The site on this archaeal GYD domain-containing protein posed a problem of polar recognition. Its helices presented mostly charged and hydrogen-bonding side chains, which are well satisfied by water, and offered an antibody Fv little hydrophobic surface to cover. All structures and binding outcomes described here were computed, and none was measured.

Target sequence: MKCETQTQNVGIYGIYGTHTTEACPLFNEENRKLLLEVASTFENDASKKGIKVISMYHSGLEHTFEWIVEAPGAHAIQDLMVQTKVAKFNSTKIVPLRTTQDVVEYCQSIE

Starting Fv: VH: QVQLLESGAELARPGASVKLSCKASGYTFTNAEFQWVRQRPGQGLEWIGAINPKYGVTRYSQKFKGKATLTADTSSSTASMQLSSLASEDSAVYYCAREEKIDEYWGQGTSVTVSS VL: DIQMTQSPSSLSASLGGKVTITCKANQDISGSVAWYQHKPGKGPRLLIYYASNLQSGISSRFSGSGSGRDYSFSISNLEPEDAATYYCLQEYGSTYTFGGGTKLEIK

Structure prediction before any mutation:
Amino acid sequence: MKCETQTQNVGIYGIYGTHTTEACPLFNEENRKLLLEVASTFENDASKKGIKVISMYHSGLEHTFEWIVEAPGAHAIQDLMVQTKVAKFNSTKIVPLRTTQDVVEYCQSIE
Amino acid sequence: QVQLLESGAELARPGASVKLSCKASGYTFTNAEFQWVRQRPGQGLEWIGAINPKYGVTRYSQKFKGKATLTADTSSSTASMQLSSLASEDSAVYYCAREEKIDEYWGQGTSVTVSS
Amino acid sequence: DIQMTQSPSSLSASLGGKVTITCKANQDISGSVAWYQHKPGKGPRLLIYYASNLQSGISSRFSGSGSGRDYSFSISNLEPEDAATYYCLQEYGSTYTFGGGTKLEIK
């Protein structure tokens, strides 16, 4: 089956978000409430979709965040970001990643 | 294995307050909530609220805002629920639960009886 | 708070049979529903999470399905131990909501 060439594989993904100053939880009460809820529930909601949270970091005055997860694919991550409403006030990018160890192993196999 | 041990049965007068506790033992993940559920006699399950002990963030069913106050102590892995202004309709079995990813653990239930 | 309408409120079925219980949310909950078994004197037991995923250690006789607002839960090959009250729980909103429950009797 041709769709066996997958764009969705279990792997590590970076989730990179940005929001406007007007949408920032520091200044926007509605989004502040959403952020607090996300902090409380996100890992549990993620686990139900097969997503393991590796790390979550925010840069407040840059109005950005970086979340690293292991997931079955980008669509599961999309569904999570919509359910939690993080996607309501953030533009997000979902980037497949590999560890340095993975890259080394691939390079060694070429020899 | 995580085990949840709830505090003992409570008998209270109308208008009083009680504080129920739920202690997790064994293995504890860092970012899991304690949740509280009750069942009144002859009634279904009611979700009361939850607390994330790492961040202290609480969520309450609209019905239980002002009735229940959730706190947690991460150093003792203990969640507590204070029920205020008790009335006869607060007589119920109260359960705590801890959802750790897809694993779920429940306490044995604490009976609260409110009588004049 | 999101409302969950569970039906039927009770039902009776024979050993080896199959039953189906439904829950309807008053808004789209995107599969964020769990199904619980509750027996007197015990805490609730999670059977199905995220609409259709079987909890670890739970018999494959239990199943769940649905999307949007409408969700179903089924038990096949009924056994005497299945006599209990069953609940759906929505986990989509900022607060959770149980359905009203379905008492299952095995005759």

Numbering is sequential along each chain and follows no antibody scheme. Each trial was compared with its parent, the best design up to that point.

In trial 1, heavy Asn52→Leu was predicted to weaken binding. This CDR-H2 asparagine had rested against target Ser40 and hydrogen-bonded to its backbone, whereas the variant could not be placed reliably. Leucine is similar in size but lacks the amide, suggesting that polarity mattered here.

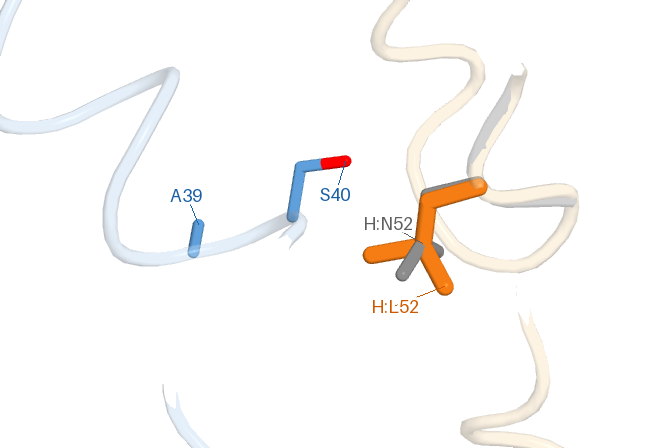
Heavy Asn52→Leu overlaid on the parent's pose, with the old side chain gray, the new one orange, and target Ala39 and Ser40 blue. Throughout, dashed lines are the polar contacts of just the one model drawn; the text follows the consensus of the predictions, so the two can differ.

Trial 2, heavy Arg59→Gln, was strongly disfavored by the calculation. The CDR-H2 arginine had lain against target Thr41, and the variant had no dependable binding geometry. Arginine's reach, or its positive charge near target Glu37, may have been needed.

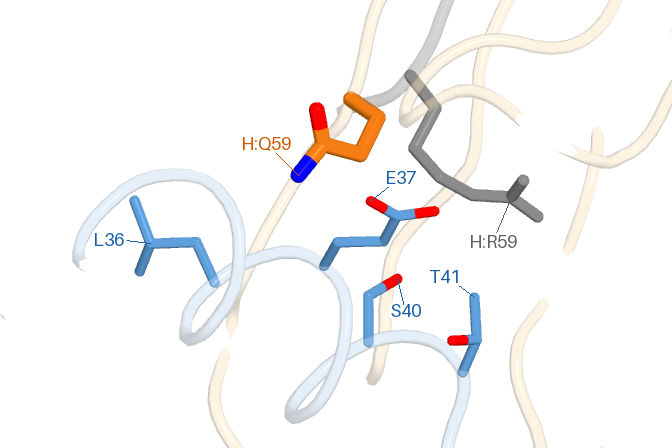
Heavy Arg59→Gln with target Leu36, Glu37, Ser40 and Thr41.

Light Tyr92→His, in trial 3, was predicted to diminish binding sharply. The CDR-L3 tyrosine had pressed against target Gln83. A smaller, more polar ring might cover that residue less well, although the variant's placement was too uncertain to show this.

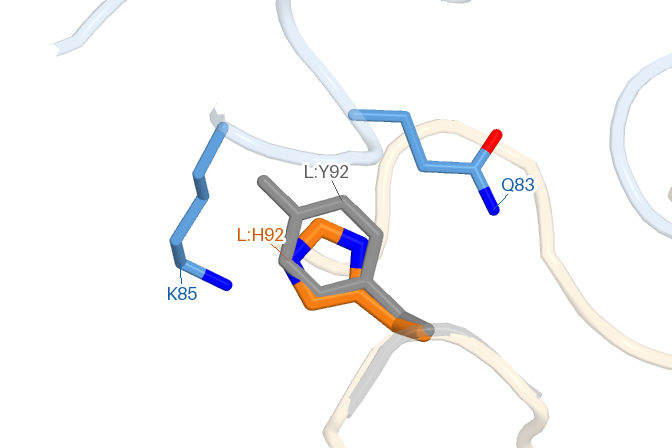
Light Tyr92→His overlaid on the parent's pose, with target Gln83 and Lys85.

Trial 4 introduced heavy Glu33→Leu, which was predicted to be harmful. The CDR-H1 glutamate had sat against target Ser40 and hydrogen-bonded to it. No reliable complex emerged with leucine, whose side chain cannot partner a hydroxyl.

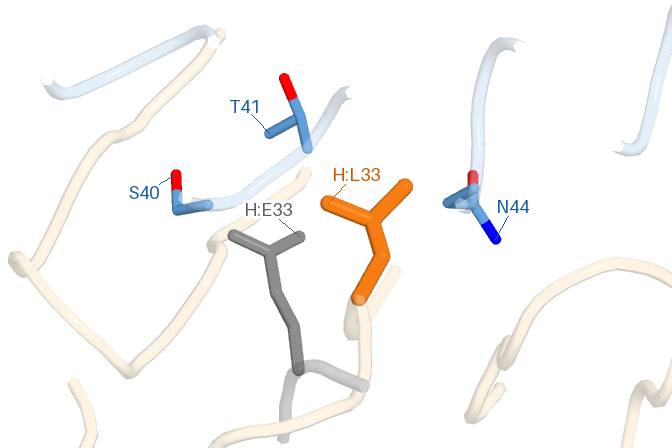
Heavy Glu33→Leu with target Ser40, Thr41 and Asn44.

Trial 5 combined heavy Asn31→Lys with heavy Glu33→Asn, and the variant was predicted to bind much more weakly. The original CDR-H1 residues had hydrogen-bonded to target Glu43 and Ser40, respectively. With both changed and the pose unresolved, this trial could not assign the loss to either.

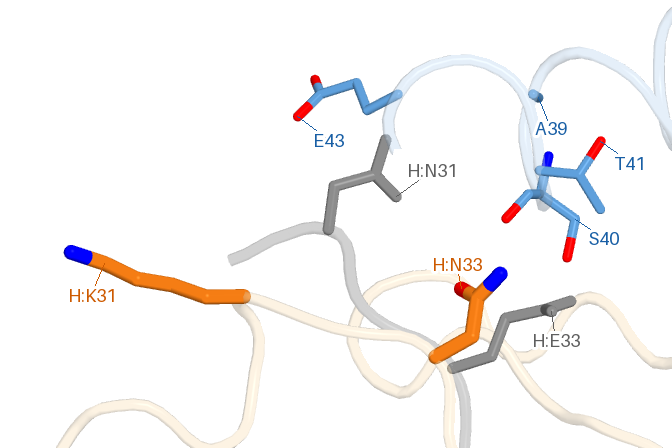
Heavy Asn31→Lys and Glu33→Asn overlaid on the parent's pose, with target Ala39, Ser40, Thr41 and Glu43.

In trial 6, heavy Ile102→Thr and light Tyr50→Phe were together predicted to weaken binding greatly. The CDR-H3 isoleucine had contacted target Ser47, while the CDR-L2 tyrosine lay against target Lys49 and hydrogen-bonded to it. The variant lacked a trustworthy pose, and losing nonpolar surface, the tyrosine hydroxyl or both could have been responsible.

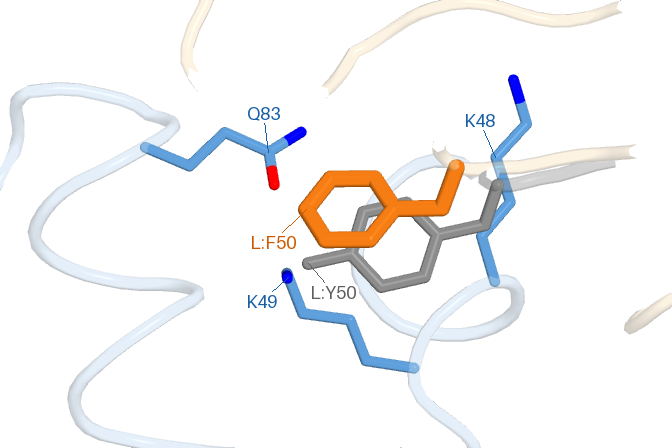
Light Tyr50→Phe with target Lys48, Lys49 and Gln83.

Heavy Lys101→Gly, in trial 7, was predicted to boost binding. The CDR-H3 lysine had only grazed target Asn44 and Ser47, whereas glycine made a backbone hydrogen bond to Asn44. Heavy Ile102 also gained contact with target Lys48, though heavy Asn31 lost its packing against target Glu43. Removing a long, little-used side chain may have let the loop settle against the helix. This variant became the parent.

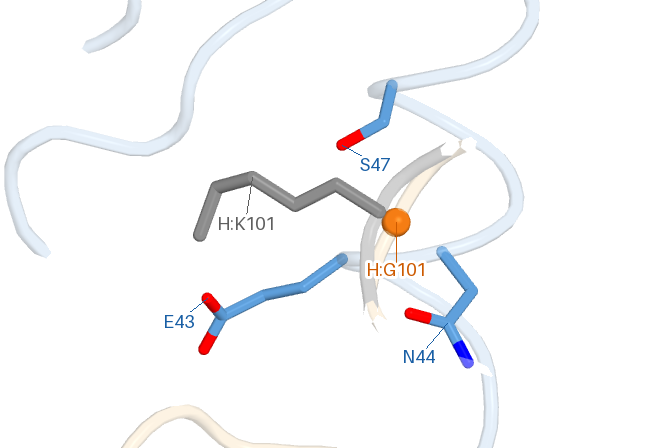
Heavy Lys101→Gly with target Glu43, Asn44 and Ser47.

Trial 8, heavy Tyr55→Asn, was predicted to be very harmful. The CDR-H2 ring had covered target Ala39, one of the site's few nonpolar residues. A short amide probably could not replace that surface, and the variant was not positioned with any certainty.

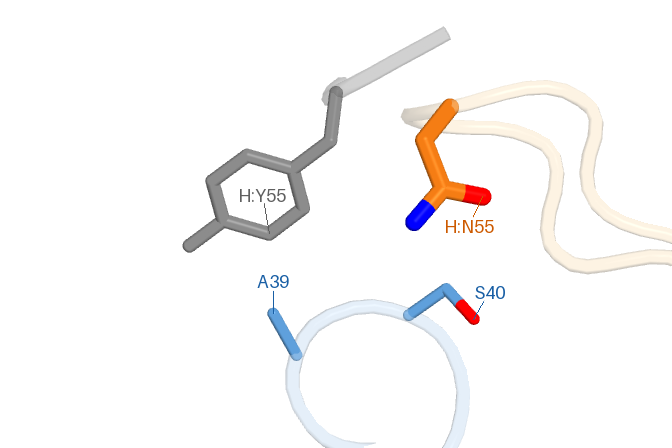
Heavy Tyr55→Asn with target Ala39 and Ser40.

Trial 9 paired heavy Ile102→Val with light Ser30→Gly and was predicted to strengthen binding. Valine kept isoleucine's contacts with target Ser47 and Lys48, while light position 30, in CDR-L1, had no consistent partner before or after. The contacts did not explain the gain or show which substitution supplied it. Both were carried forward.

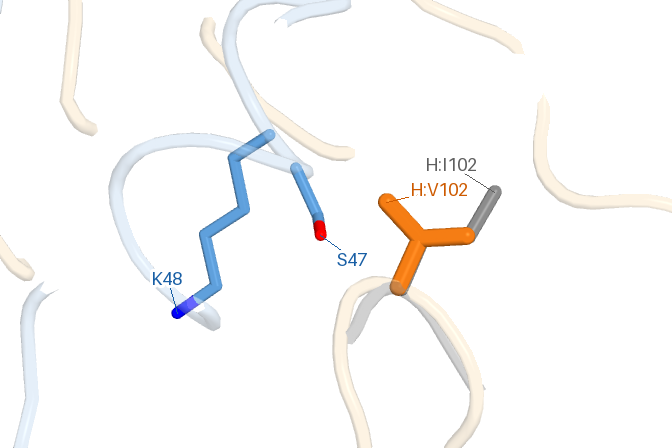
Heavy Ile102→Val with target Ser47 and Lys48.

In trial 10, heavy Arg59→Ser with heavy Glu100→Tyr was strongly disfavored by the calculation. The arginine had lain against target Glu37 and Thr41, whereas the CDR-H3 glutamate only brushed target Asn44. No credible pose was obtained. The result echoed the earlier loss of this arginine, but the bulky tyrosine could also have contributed.

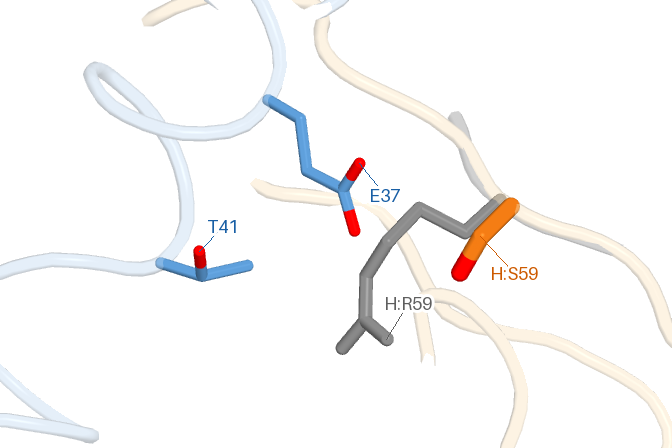
Heavy Arg59→Ser overlaid on the parent's pose, with target Glu37 and Thr41.

Heavy Gly101→Ser, in trial 11, was predicted to diminish binding. Serine retained the backbone hydrogen bond to target Asn44 and added a bond to target Ser47, so the contacts alone did not account for the loss. Since glycine also outperformed lysine, the loop may have benefited from its small size or backbone freedom.

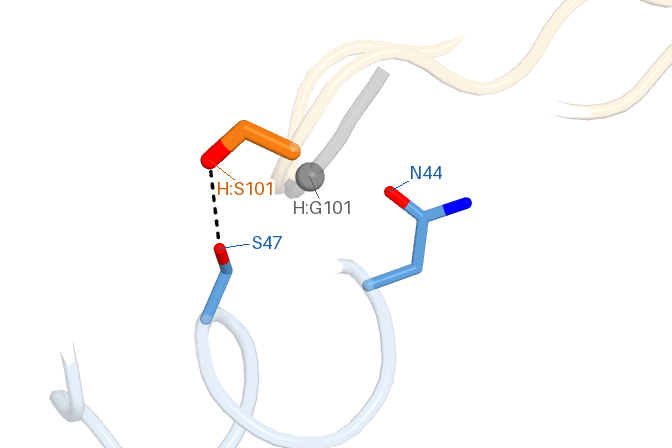
Heavy Gly101→Ser with target Asn44 and Ser47.

The trial 12 variant, heavy Glu33→Gln, was predicted to bind more weakly. The hydrogen bond to target Ser40 gave way to glancing contact with Ser40, Thr41 and Asn44, and heavy Glu99 lost its backbone bond to target Asn44. An amide of the same length apparently fitted this polar network less well than the carboxylate.

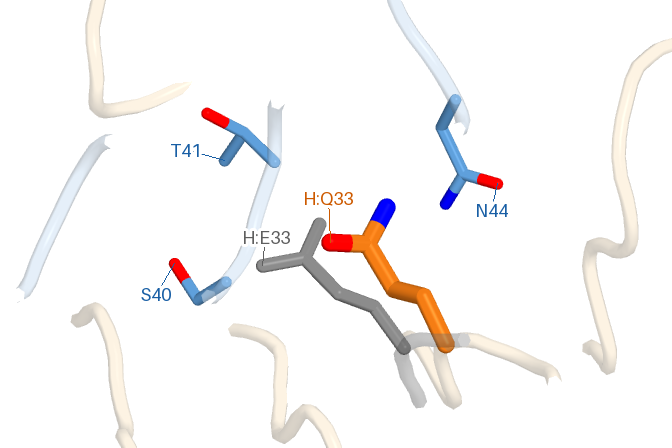
Heavy Glu33→Gln with target Ser40, Thr41 and Asn44.

In trial 13, light Ser32→Asp was disfavored by the calculation. This CDR-L1 position still hydrogen-bonded to target Gln83, but light Tyr50 lost contact with target Lys48, and light Ser94 lost its bond to target Glu37. The larger, charged side chain may have preserved its own interaction while shifting others.

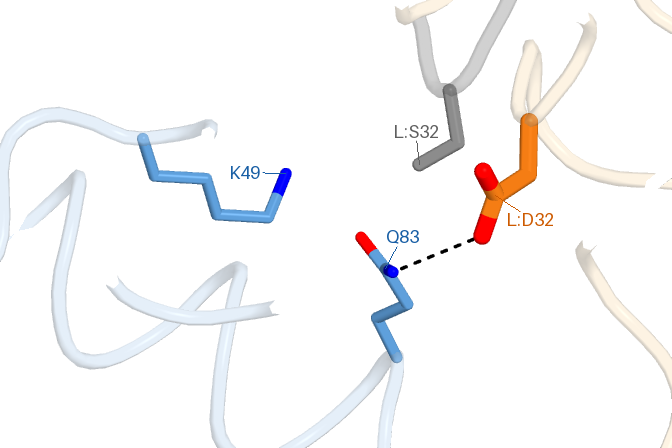
Light Ser32→Asp with target Lys49 and Gln83.

Trial 14, heavy Val102→Glu, was predicted to weaken binding severely. Valine had fitted against target Ser47 and Lys48, but glutamate scarcely reached the lysine and formed no salt bridge. New contacts appeared elsewhere, including a salt bridge from heavy Lys54 to target Glu43. However, heavy Arg59 and Glu99 lost their packing against target Thr41 and Asn44, respectively, and light Ser32 lost its bond to target Gln83. The position seemed to suit a nonpolar group despite the nearby positive charge.

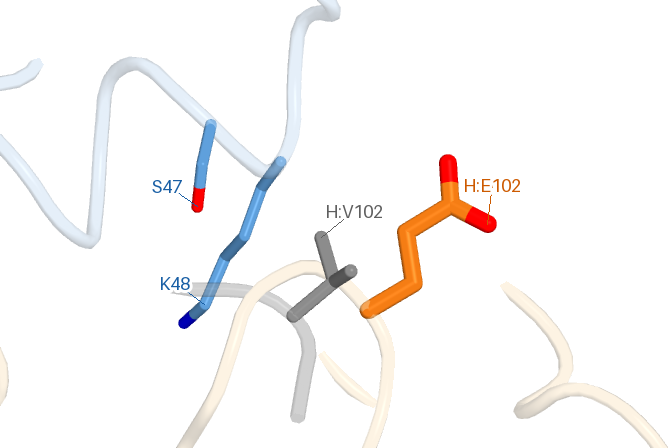
Heavy Val102→Glu with target Ser47 and Lys48.

With light Glu91→Asp, in trial 15, the Fv was predicted to bind more tightly. The CDR-L3 aspartate kept the salt bridge to target Lys48 and the backbone hydrogen bond to target Gln83, and now also nestled against the lysine. Light Tyr92 gained a backbone bond to target Gln83 as light Ser32 lost its bond there. The shorter acid may have allowed a closer fit, and the variant became the parent.

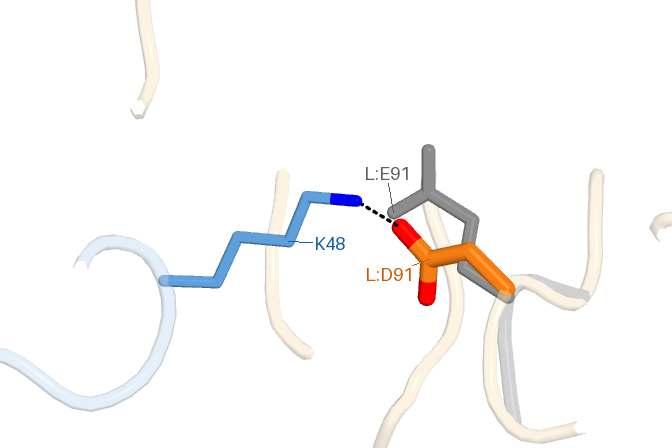
Light Glu91→Asp with target Lys48.

Trial 16 tested heavy Glu33→Asn alone, which was predicted to be harmless, leaving binding about the same. In this parent the glutamate only skimmed target Ser40, Thr41 and Asn44, whereas asparagine hydrogen-bonded to the Ser40 backbone. This cast suspicion on heavy Asn31→Lys in trial 5, although the parents differed. The substitution was not retained.

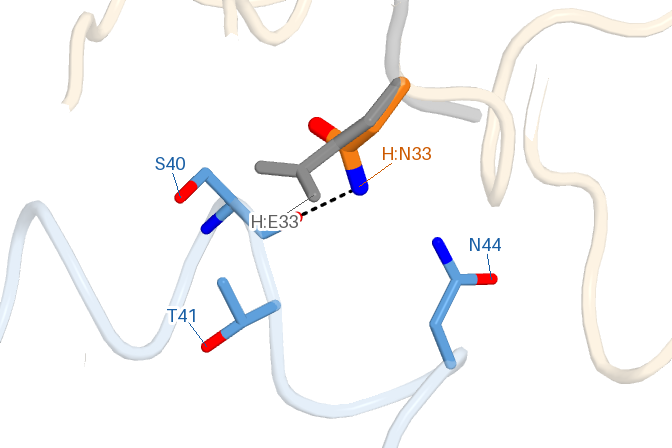
Heavy Glu33→Asn with target Ser40, Thr41 and Asn44.

In trial 17, heavy Phe29→Ser with heavy Ala32→Gly left predicted binding essentially unchanged. Before and after, the first CDR-H1 position made no persistent target contact and the second only grazed target Asn44. Heavy Glu33 regained its hydrogen bond to target Ser40 without evident net benefit, and the parent was kept.

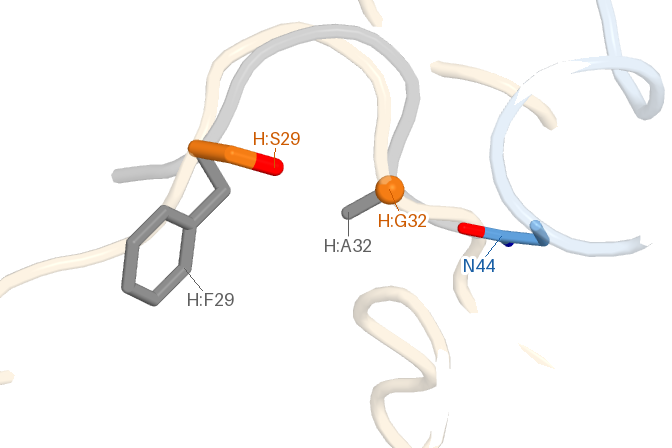
Heavy Phe29→Ser and Ala32→Gly with target Asn44.

Trial 18, light Gly93→Asp, was neither favored nor disfavored by the calculation. The CDR-L3 glycine had no regular target partner, while aspartate formed a salt bridge with target Lys85. The cost of shedding water or giving up glycine's flexibility may have offset that pairing. The parent was unchanged.

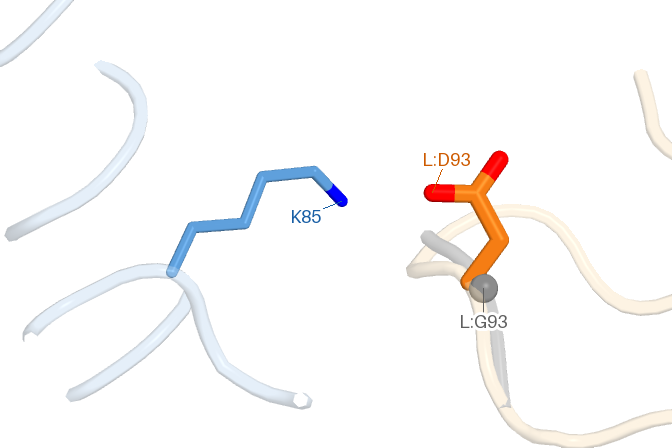
Light Gly93→Asp with target Lys85.

The best design overall came from trial 15 and carried heavy Lys101→Gly, heavy Ile102→Val, light Ser30→Gly and light Glu91→Asp. It was predicted to bind far more tightly than the starting Fv, with moderate confidence in the modelled interface.

Final Fv: VH: QVQLLESGAELARPGASVKLSCKASGYTFTNAEFQWVRQRPGQGLEWIGAINPKYGVTRYSQKFKGKATLTADTSSSTASMQLSSLASEDSAVYYCAREEGVDEYWGQGTSVTVSS VL: DIQMTQSPSSLSASLGGKVTITCKANQDIGGSVAWYQHKPGKGPRLLIYYASNLQSGISSRFSGSGSGRDYSFSISNLEPEDAATYYCLQDYGSTYTFGGGTKLEIK

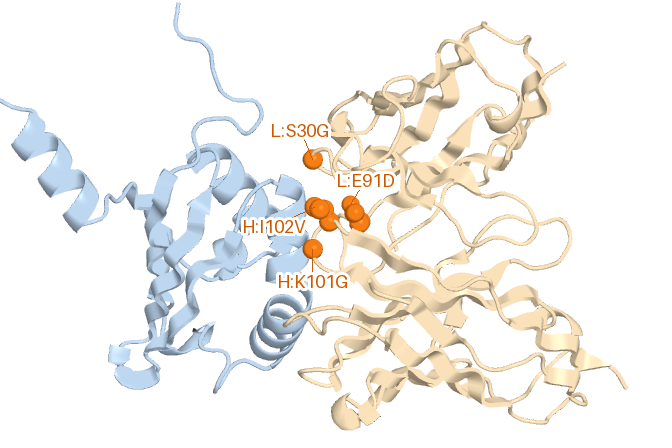
The final complex, with the target pale blue, the binder pale orange and side chains that differ from the start as orange spheres.

Taken together, the predictions favored surrounding target Lys48 with both charge and packing. Heavy Glu99 and a short acid at light 91 supplied salt bridges, while light Tyr49, light Tyr50 and a compact nonpolar residue at heavy 102 lay against the lysine. Glycine was preferred at heavy 101, where the backbone engaged target Asn44. Elsewhere, the predictions favored keeping heavy Asn52 at the backbone of target Ser40, heavy Tyr55 over target Ala39, heavy Arg59 along target Thr41 and light Tyr92 against target Gln83. Heavy Asn31, heavy Val57 and light Ser94 completed the interface but were never varied alone.

The calculations argued against shortening heavy Tyr55, heavy Arg59 or light Tyr92, placing leucine at heavy 52, or adding an acid at heavy 102 or light 32. Heavy 33 accommodated glutamate or, in a later parent, asparagine, while leucine and glutamine were disfavored. An extra hydrogen bond or salt bridge was not sufficient to improve predicted binding, and the favored variants instead had smaller side chains that left most existing contacts intact.